Target, allophanate hydrolase-related protein from Actinomycetes (possibly one domain of it): MGVFTQRGSSPVPPFASVTDATFLGPVRTAPRYRFWSFRDEFPGLEAVDADGWSVPGELYAVSYVVLRDRLLPLEPPELELSVIELADGSGSLSMRVRANVLAGAVEIRHPDGWLGHLAARNGS

Starting binder, a nanobody, numbered straight through from its first residue: QVQLVESGGGLVQAGDSLRLSCAASGLTGSIYAMGWFRQAPGREREFVASILWSTGNTYGTDSVKGRFAISRDNAKNTMYLQMNSLKPEDTAVYYCAAYIEIDEEELTEYWGQGTQVTVSS

Predicted complex (target, then binder):
């Protein structure tokens, strides 16, 4: 099954282990999402009706066993596993923000997404 | 006993084309996806392109978009990479990868031996 995520997020991305996931390539979301940083440790997607954009990320193939045993136990309390829409109209699993978690989050508007956001903080 | 056999590599000049093939045999399950990676001397292996087997959806890195095209032949369990307008920067060993699904619970990754592509200026 396909999982959309971002390199360099914390907790350790599920794809840090070579045996846990298979990289399928760079992709973007449909233009229906806002993107949020939680303490610059991990990002999350917010599905929206207006003012969304196509967030860049990476698509990985994982088995059901890897999802159940390696990915879900590491889920931070601010996020939940959901289905999102990719730019080509297909669906993918990804981590979406839960209700009422955004009070401490910082919106990411960098066109290069998570890594661009992190790099701009260090360079500014 | 899953085996991936690459072919089609070689020495060419800048601007030329090559077509790589990767044939999968000895399958213990169904192909979920296949992909091409490459590694130049002194560099880390990098993703080139991939294809989902059931849908034919393709993904590719930006540096090859418009020049390389990935495709498959389901009946032959074979993936292809058409490489056009080759540049010296495309010089690398190209590796085939296959992601084989056994039931809905196991996904196993296999690699070919690699095929050399050398593009002279």
């Amino acid at each position: 099954m396909g999982v959309f995520t971002q390199r360099g997020s914390s907790p350790v991305p599920p794809f840090a282990s070579v045996t846990d996931a298979t990289f399928l390539g760079p992709v973007r979301t449909a233009p229906r999402y806002r993107f949020w940083s939680f303490r610059d440790e991990f990002p999350g997607l917010e599905a929206v009706d207006a003012d969304g954009w196509s967030v860049p990320g990476e698509l990985y193939a994982v088995s059901y066993v890897v999802l159940r045993d390696r990915l879900l136990p590491l889920e931070p309390p601010e996020l939940e596993l959901s289905v999102i829409e990719l730019a080509d109209g297909s669906g993918s699993l990804s981590m979406r923000v839960r209700a009422n978690v955004l009070a401490g989050a910082v919106e990411i508007r960098h066109p290069d997404g998570w890594l661009g956001h992190l790099a701009a903080r260090n360079g500014s | 006993q899953v085996q991936l056999v690459e072919s089609g590599g070689g020495l060419v000049q800048a601007g030329d084309s090559l077509r790589l093939s990767c044939a999968a045999s000895g399958l213990t399950g169904s192909i979920y996806a296949m992909g091409w990676f490459r590694q130049a001397p002194g560099r880390e292996r990098e993703f080139v392109a991939s294809i989902l087997w059931s849908t034919g959806n393709t993904y590719g890195t930006d540096s090859v978009k418009g020049r390389f095209a990935i495709s498959r032949d389901n009946a032959k369990n074979t993936m292809y990479l058409q490489m056009n307008s080759l540049k010296p920067e495309d010089t690398a060993v190209y590796y085939c990868a296959a992601y084989i699904e056994i039931d809905e619970e196991e996904l196993t990754e296999y690699w070919g031996q690699g095929t050399q592509v050398t593009v002279s200026s």

Every structure and every binding result below is computed, not measured at the bench.

### Mutant 1: isoleucine in place of Leu107

Q: The template is the starting nanobody. Leu107 sits in CDR3, the longest of its three binding loops. What does isoleucine do here?

A: The substitution is predicted to be strongly harmful, so the template stays as it is. In the template, binder Leu107 rests against target Ala61 and Val62. With isoleucine, the model finds no placement it can trust, so there are no new contacts to compare. Both side chains are greasy and equal in size, so the likely problem is shape: isoleucine branches closer to the backbone.

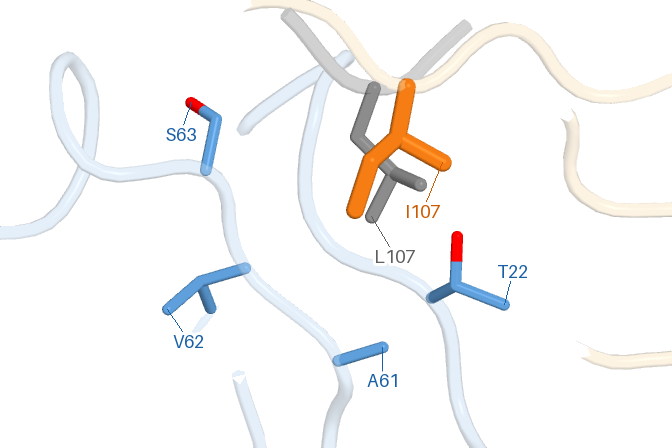
Isoleucine in place of binder Leu107, with the old side chain in gray, the new one in orange and target residues Thr22, Ala61, Val62 and Ser63 in blue. Dashes in these pictures mark polar contacts in a single prediction; only those that persist from model to model count as bonds in the text.

### Mutant 2: tryptophan in place of Tyr59

Q: Tyr59 belongs to CDR2, the second binding loop. How does the larger aromatic tryptophan fare against the same template?

A: It is expected to be a much weaker binder, and Tyr59 is kept. That tyrosine lies against target Leu24, Val27 and Leu59, a greasy patch. The tryptophan version gives no dependable pose. Tryptophan is also aromatic, so its extra bulk is a reasonable suspect, though only an inference.

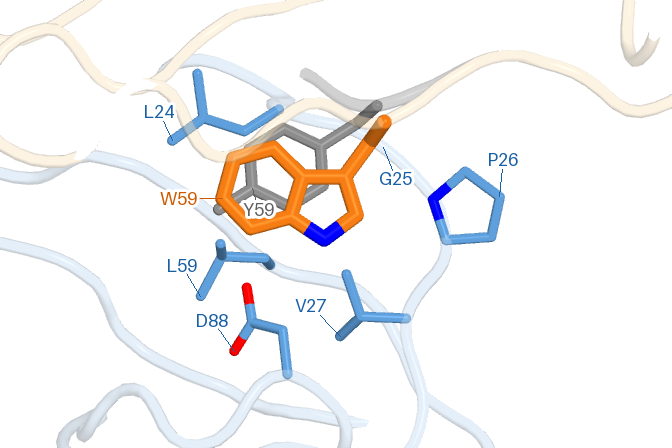
Tryptophan in place of binder Tyr59, near target Leu24, Gly25, Pro26, Val27, Leu59 and Asp88.

### Mutant 3: leucine in place of Tyr99

Q: Tyr99 is in CDR3. What happens when leucine replaces its aromatic ring and hydroxyl?

A: The substitution is predicted to be helpful, and leucine enters the template. Before and after, residue 99 contacts the same target residue, Thr22, so the contacts alone do not explain the gain. Perhaps a smaller, wholly apolar side chain suits this spot better than a large ring carrying a polar group.

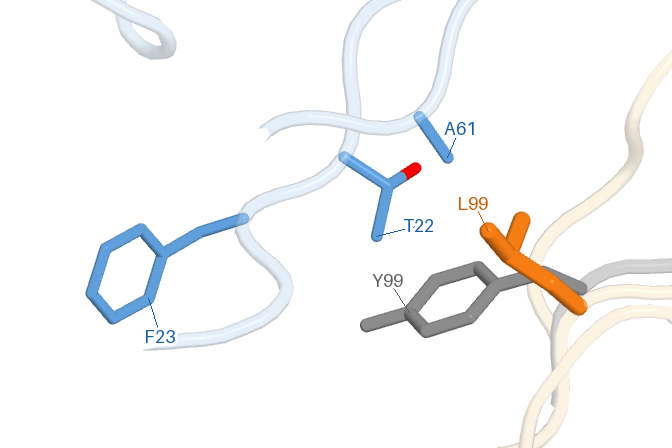
Leucine in place of binder Tyr99, near target Thr22, Phe23 and Ala61.

### Mutant 4: phenylalanine in place of Leu52

Q: The template now carries Leu99. Leu52, in CDR2, is also greasy. Can phenylalanine stand in for it?

A: No: this mutant is expected to bind far more weakly, and the template keeps Leu52. The leucine packs against target Leu24. Once phenylalanine is in place, the predicted complex is no longer reliable. Both residues are apolar, so the flat, bulkier ring may simply be too large here.

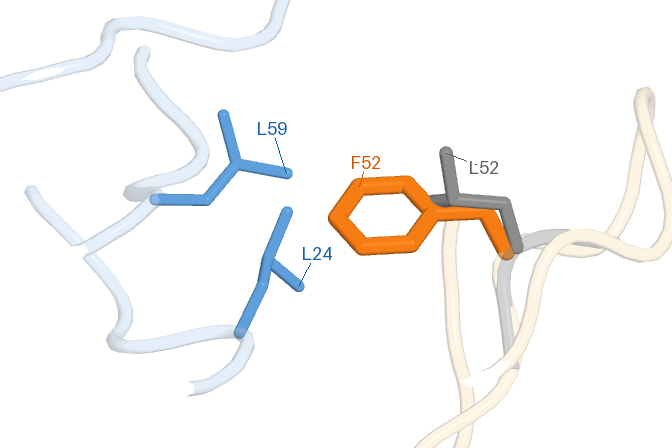
Phenylalanine in place of binder Leu52, laid onto the template's pose, near target Leu24 and Leu59.

### Mutant 5: valine in place of Leu99

Q: Leucine now occupies position 99 in CDR3. Does the shorter valine change anything?

A: It is predicted to be harmless, about level with the template, which therefore keeps leucine. Both side chains pack against target Thr22. The likely reason is that they are alike in character: small to medium in size, and apolar.

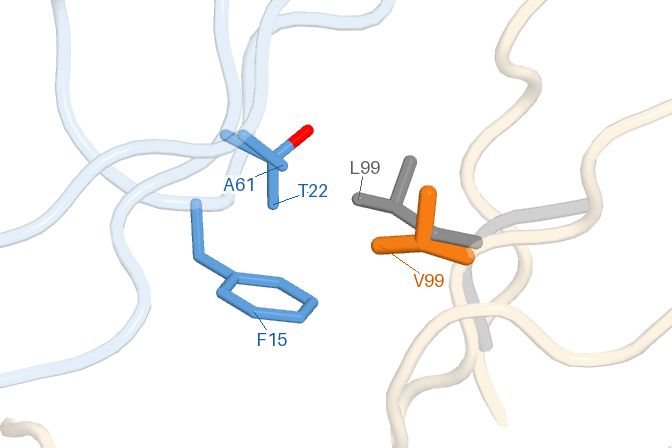
Valine in place of binder Leu99, near target Phe15, Thr22 and Ala61.

### Mutant 6: substitutions at Tyr32, Ser50, Tyr59 and Glu104

Q: Four substitutions arrive together: tryptophan in place of Tyr32 (CDR1), threonine in place of Ser50 and phenylalanine in place of Tyr59 (both CDR2), and asparagine in place of Glu104 (CDR3). What is their joint effect?

A: Together they are predicted to be severely harmful, and none is carried forward. In the template, Tyr32 packs against target Ala61, the Ser50 side chain hydrogen-bonds to the backbone of target Leu24, and Tyr59 lies on target Val27 and Leu59. Glu104 has no lasting contact. The mutant yields no trustworthy pose, and the test cannot say which substitution is to blame.

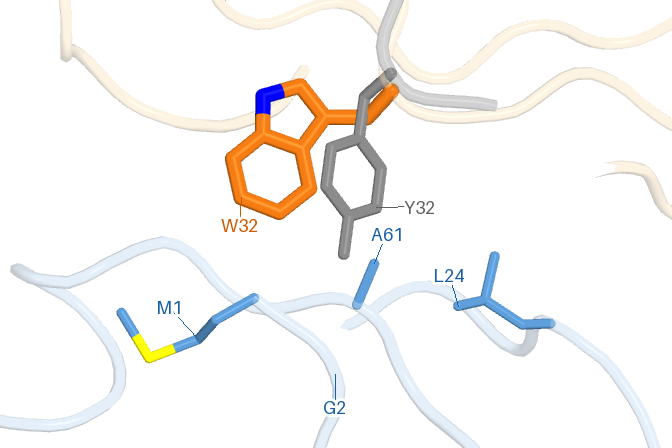
Tryptophan in place of binder Tyr32, laid onto the template's pose, near target Met1, Gly2, Leu24 and Ala61.

### Mutant 7: phenylalanine in place of Tyr59

Q: Here phenylalanine replaces Tyr59 by itself, keeping the ring but removing the hydroxyl. Does the hydroxyl matter?

A: Apparently so: the mutant is expected to be a weaker binder, and tyrosine stays. Yet phenylalanine still packs against target Val27 and Leu59, just as tyrosine does. The listed contacts therefore do not show the cause. The lost polar group is the only chemical difference, so it probably matters in some way.

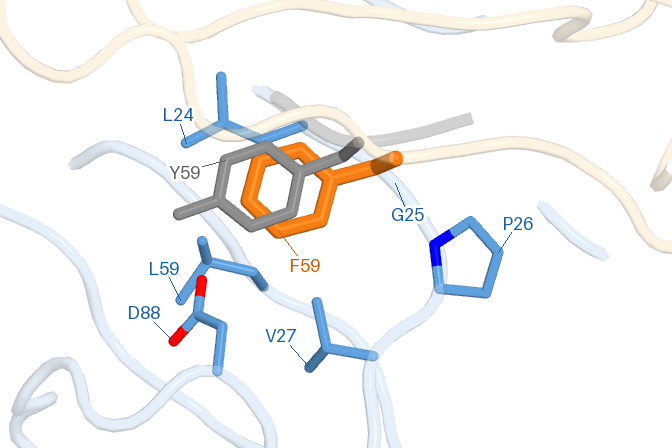
Phenylalanine in place of binder Tyr59, near target Leu24, Gly25, Pro26, Val27, Leu59 and Asp88.

### Mutant 8: phenylalanine in place of Tyr32

Q: The same hydroxyl removal is now made in CDR1, at Tyr32. What follows?

A: This substitution, too, is predicted to be harmful, and the template keeps Tyr32. Both versions pack against target Ala61, so once more the contacts leave the result unexplained. Since only the hydroxyl has gone, some polar character is probably useful at this position.

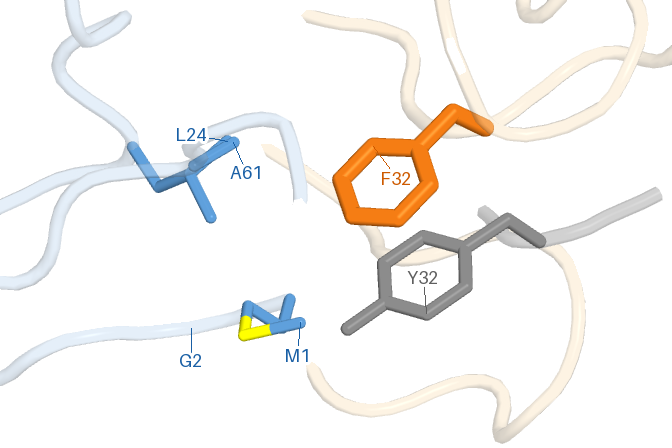
Phenylalanine in place of binder Tyr32, near target Met1, Gly2, Leu24 and Ala61.

### Mutant 9: lysine in place of Glu109

Q: Glu109 lies near the end of CDR3. What does reversing its charge do?

A: The mutant is expected to be a stronger binder, and lysine joins the template. The contacts are slim either way: glutamate grazes target Phe15 and Thr22, while lysine only brushes Thr22. They do not account for the improvement. The change from negative to positive charge may be what counts, but no charged partner on the target is seen.

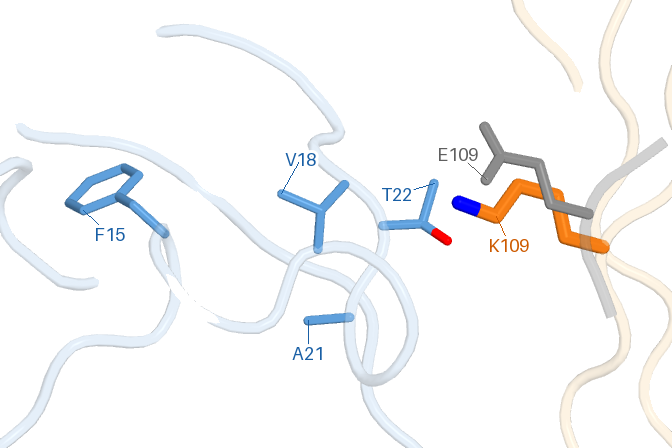
Lysine in place of binder Glu109, near target Phe15, Val18, Ala21 and Thr22.

### Mutant 10: substitutions at Ala33, Leu52, Leu99 and Leu107

Q: The template now has Leu99 and Lys109. Leucine goes in place of Ala33 (CDR1), glycine in place of Leu52 (CDR2), and phenylalanine in place of both Leu99 and Leu107 (CDR3). How does the set perform?

A: It is predicted to be heavily harmful, and the template is unchanged. Three good greasy contacts are disturbed: Leu52 on target Leu24, Leu99 on Thr22, and Leu107 on Ala61 and Val62. Ala33 makes only light contact with Leu24. No pose of the mutant is reliable. Glycine has no side chain to pack with, which may contribute, but the four effects cannot be separated.

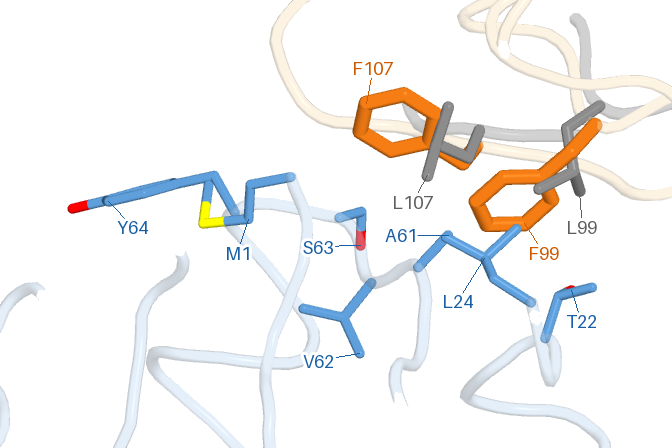
Phenylalanine in place of binder Leu99 and Leu107, laid onto the template's pose, near target Met1, Thr22, Leu24, Ala61, Val62, Ser63 and Tyr64.

### Mutant 11: substitutions at Thr55, Glu101, Glu105 and Thr108

Q: This set puts alanine in place of Thr55 (CDR2), and asparagine in place of Glu101, leucine in place of Glu105 and glutamate in place of Thr108 (all CDR3). What do they do together?

A: As a group they are predicted to be helpful, and all four enter the template. The clearest change is at position 105. Glutamate there has only passing contact with target Ser63, Tyr64 and Val65. Leucine packs on Val65, and its backbone hydrogen-bonds to the backbone of Tyr64 and Val65. The other three positions have no steady contact before or after.

Elsewhere, Tyr59 gains a hydrogen bond to target Asp88 and Leu107 gains packing on Ser63, while Leu52 and Tyr59 lose packing on Leu24 and Leu107 loses Ala61. An apolar side chain plausibly suits Val65 better than a charged one, but no single substitution has earned the credit.

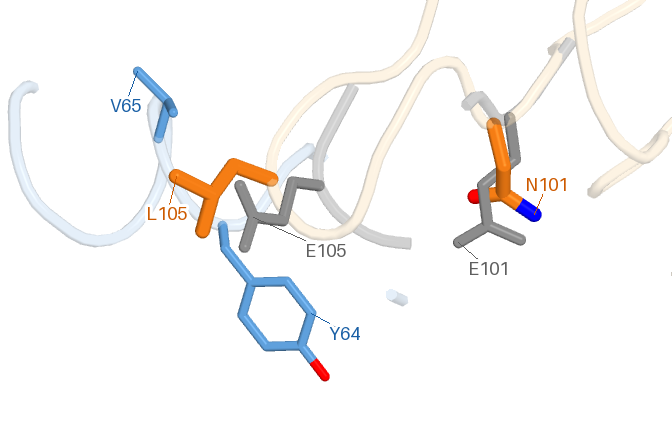
Leucine in place of binder Glu105 and asparagine in place of Glu101, near target Tyr64 and Val65.

### Mutant 12: substitutions at Glu104, Leu105, Glu106 and Leu107

Q: Four neighbors in CDR3 change at once: proline in place of Glu104, methionine in place of Leu105, tyrosine in place of Glu106 and serine in place of Leu107. Does the loop tolerate this?

A: It is expected to be a far weaker binder, and the template stands. Methionine still packs on target Tyr64 and Val65, but the backbone hydrogen bonds seen with Leu105 are gone. Glu106 had packed on Val65; tyrosine only skims Asp20 and Ser63. Leu107 had rested on Val62 and Ser63, and serine touches nothing steadily. Position 104 keeps its faint contact with Tyr64. Small, polar serine is a poor stand-in for a greasy leucine, which may be part of the loss.

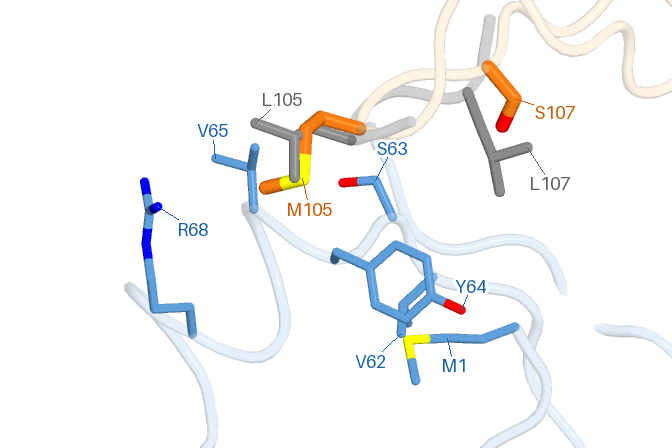
Methionine in place of binder Leu105 and serine in place of Leu107, near target Met1, Val62, Ser63, Tyr64, Val65 and Arg68.

### Mutant 13: substitutions at Tyr32, Ala33, Ser50 and Leu99

Q: Arginine replaces Tyr32 and glutamine replaces Ala33 (CDR1), aspartate replaces Ser50 (CDR2), and phenylalanine replaces Leu99 (CDR3). What is the outcome?

A: The combination is predicted to be very harmful, and nothing is kept. In the current template, Tyr32 packs on target Met1 and Ala61, and its side chain hydrogen-bonds to the backbone of Gly2. Ser50 bonds to the backbone of Leu24 and packs on it, Leu99 packs on Thr22, and Ala33 lightly meets Leu24. The mutant has no credible pose. Placing charge at two contact positions may hurt, but the set does not isolate it.

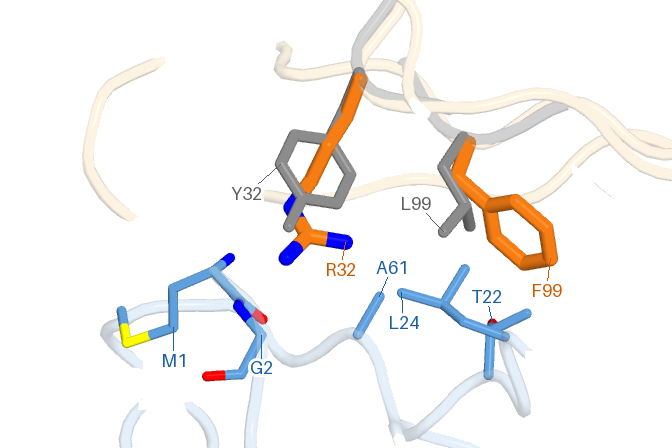
Arginine in place of binder Tyr32 and phenylalanine in place of Leu99, laid onto the template's pose, near target Met1, Gly2, Thr22, Leu24 and Ala61.

### Mutant 14: serine in place of Tyr59

Q: Serine keeps a hydroxyl at position 59 in CDR2 but loses the ring. Is that enough?

A: It is not; the substitution is predicted to be harmful, and Tyr59 remains. Tyrosine packs on target Val27 and Leu59 and hydrogen-bonds to Asp88. Serine instead packs on Gly25 and bonds to the backbone of Pro26. Binder Phe47 also loses contact with Pro26, and Leu107 with Val62. Serine is probably too small to replace the ring's greasy surface.

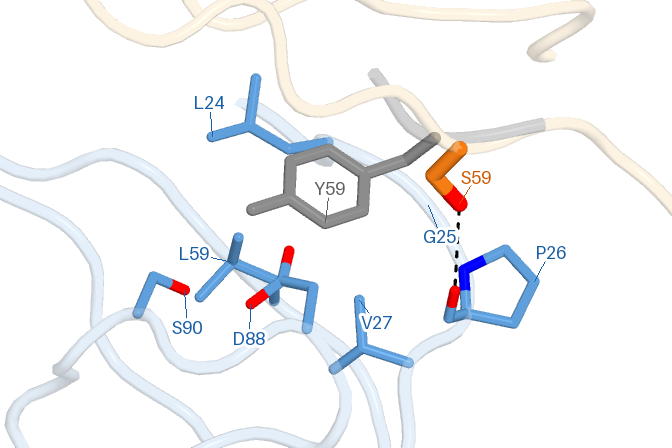
Serine in place of binder Tyr59, near target Leu24, Gly25, Pro26, Val27, Leu59, Asp88 and Ser90.

### Mutant 15: substitutions at Tyr32, Ala33, Leu105 and Glu106

Q: Histidine replaces Tyr32 and glycine replaces Ala33 (CDR1), while isoleucine replaces both Leu105 and Glu106 (CDR3). Do they work as a set?

A: They are expected to give a much weaker binder, and the template is retained. At stake are Tyr32's contacts with target Met1, Gly2 and Ala61, Leu105's backbone bonds to Tyr64 and Val65, and the packing of Leu105 and Glu106 on Val65. The model offers no firm pose for the mutant, so neither the contacts nor the grouping reveals which change does the damage.

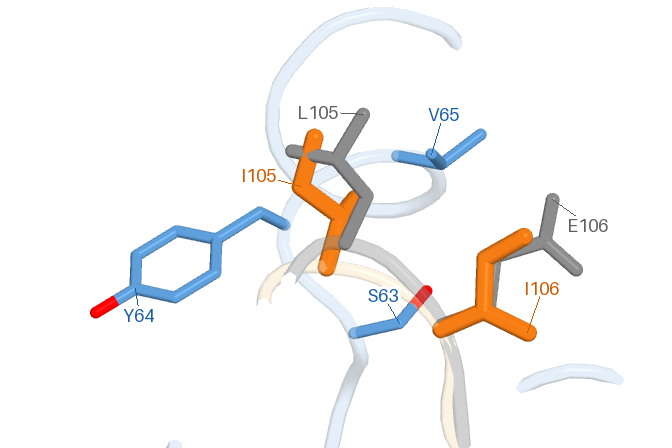
Isoleucine in place of binder Leu105 and Glu106, laid onto the template's pose, near target Ser63, Tyr64 and Val65.

### Mutant 16: valine in place of Leu99

Q: Valine returns to position 99, now in a template that also has Lys109 and the four substitutions of mutant 11. Does the new setting matter?

A: Valine is again predicted to be harmless, neither better nor worse to any clear degree, and leucine stays. Both residues pack on target Thr22, and Leu107 regains contact with Ala61 in the mutant. As before, the two apolar side chains seem interchangeable.

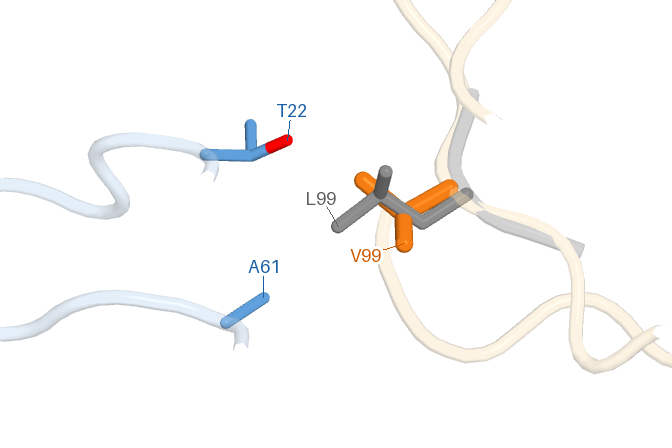
Valine in place of binder Leu99, near target Thr22 and Ala61.

### Mutant 17: tyrosine in place of Leu107

Q: Tyrosine brings a ring and a hydroxyl to position 107 in CDR3. How does it compare with leucine?

A: It is predicted to be about as good a binder as the template, which is left unchanged. Leucine packs on target Val62 and Ser63. Tyrosine packs on both and on Ala61, and its side chain hydrogen-bonds to the backbone of Met1. Meanwhile, Tyr59 loses its hydrogen bond to Asp88. Gains and losses may roughly cancel.

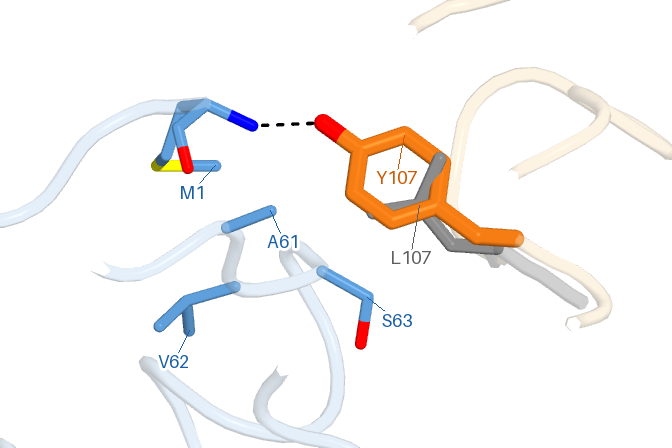
Tyrosine in place of binder Leu107, near target Met1, Ala61, Val62 and Ser63.

### The best design

The best design is the template as it stood after mutant 11, carrying Ala55, Leu99, Asn101, Leu105, Glu108 and Lys109. It is expected to be a much stronger binder than the starting nanobody, though its modelled interface earns only moderate confidence.

Final binder: QVQLVESGGGLVQAGDSLRLSCAASGLTGSIYAMGWFRQAPGREREFVASILWSAGNTYGTDSVKGRFAISRDNAKNTMYLQMNSLKPEDTAVYYCAALINIDELELEKYWGQGTQVTVSS

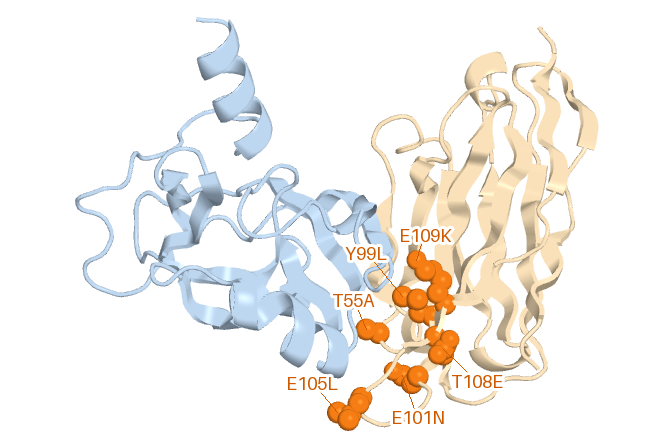
The whole final complex, with the target in pale blue, the binder in pale orange and the side chains that differ from the start as orange spheres.

### What this target wants from a binder

The predictions favor greasy side chains of the right shape along the target's Thr22 to Val27 and Ala61 to Val65 stretches. At 107, leucine and tyrosine do equally well, while isoleucine alone fails; serine and phenylalanine appear only in losing groups. At 99, leucine improves on tyrosine, and valine matches leucine. At 52, leucine is favored over phenylalanine.

Tyrosine is favored at 59, where tryptophan, phenylalanine and serine each lose on their own: both ring and hydroxyl seem to matter. Tyrosine also beats phenylalanine at 32. Phe47, never varied, covers target Phe23 to Pro26.

Other lessons are less certain. Leucine at 105 arrived in a helpful group, and methionine and isoleucine there appeared only in harmful ones. Ser50, bonded to the backbone of Leu24, and Glu106, packed on Val65, were likewise changed only within losing groups, so keeping them is the cautious choice. Lysine is favored over glutamate at 109, where the final model shows a hydrogen bond to Thr22.

What to avoid, on these predictions, is extra bulk at 52 or 59, loss of the tyrosine hydroxyls at 32 and 59, and changing several contact residues at once.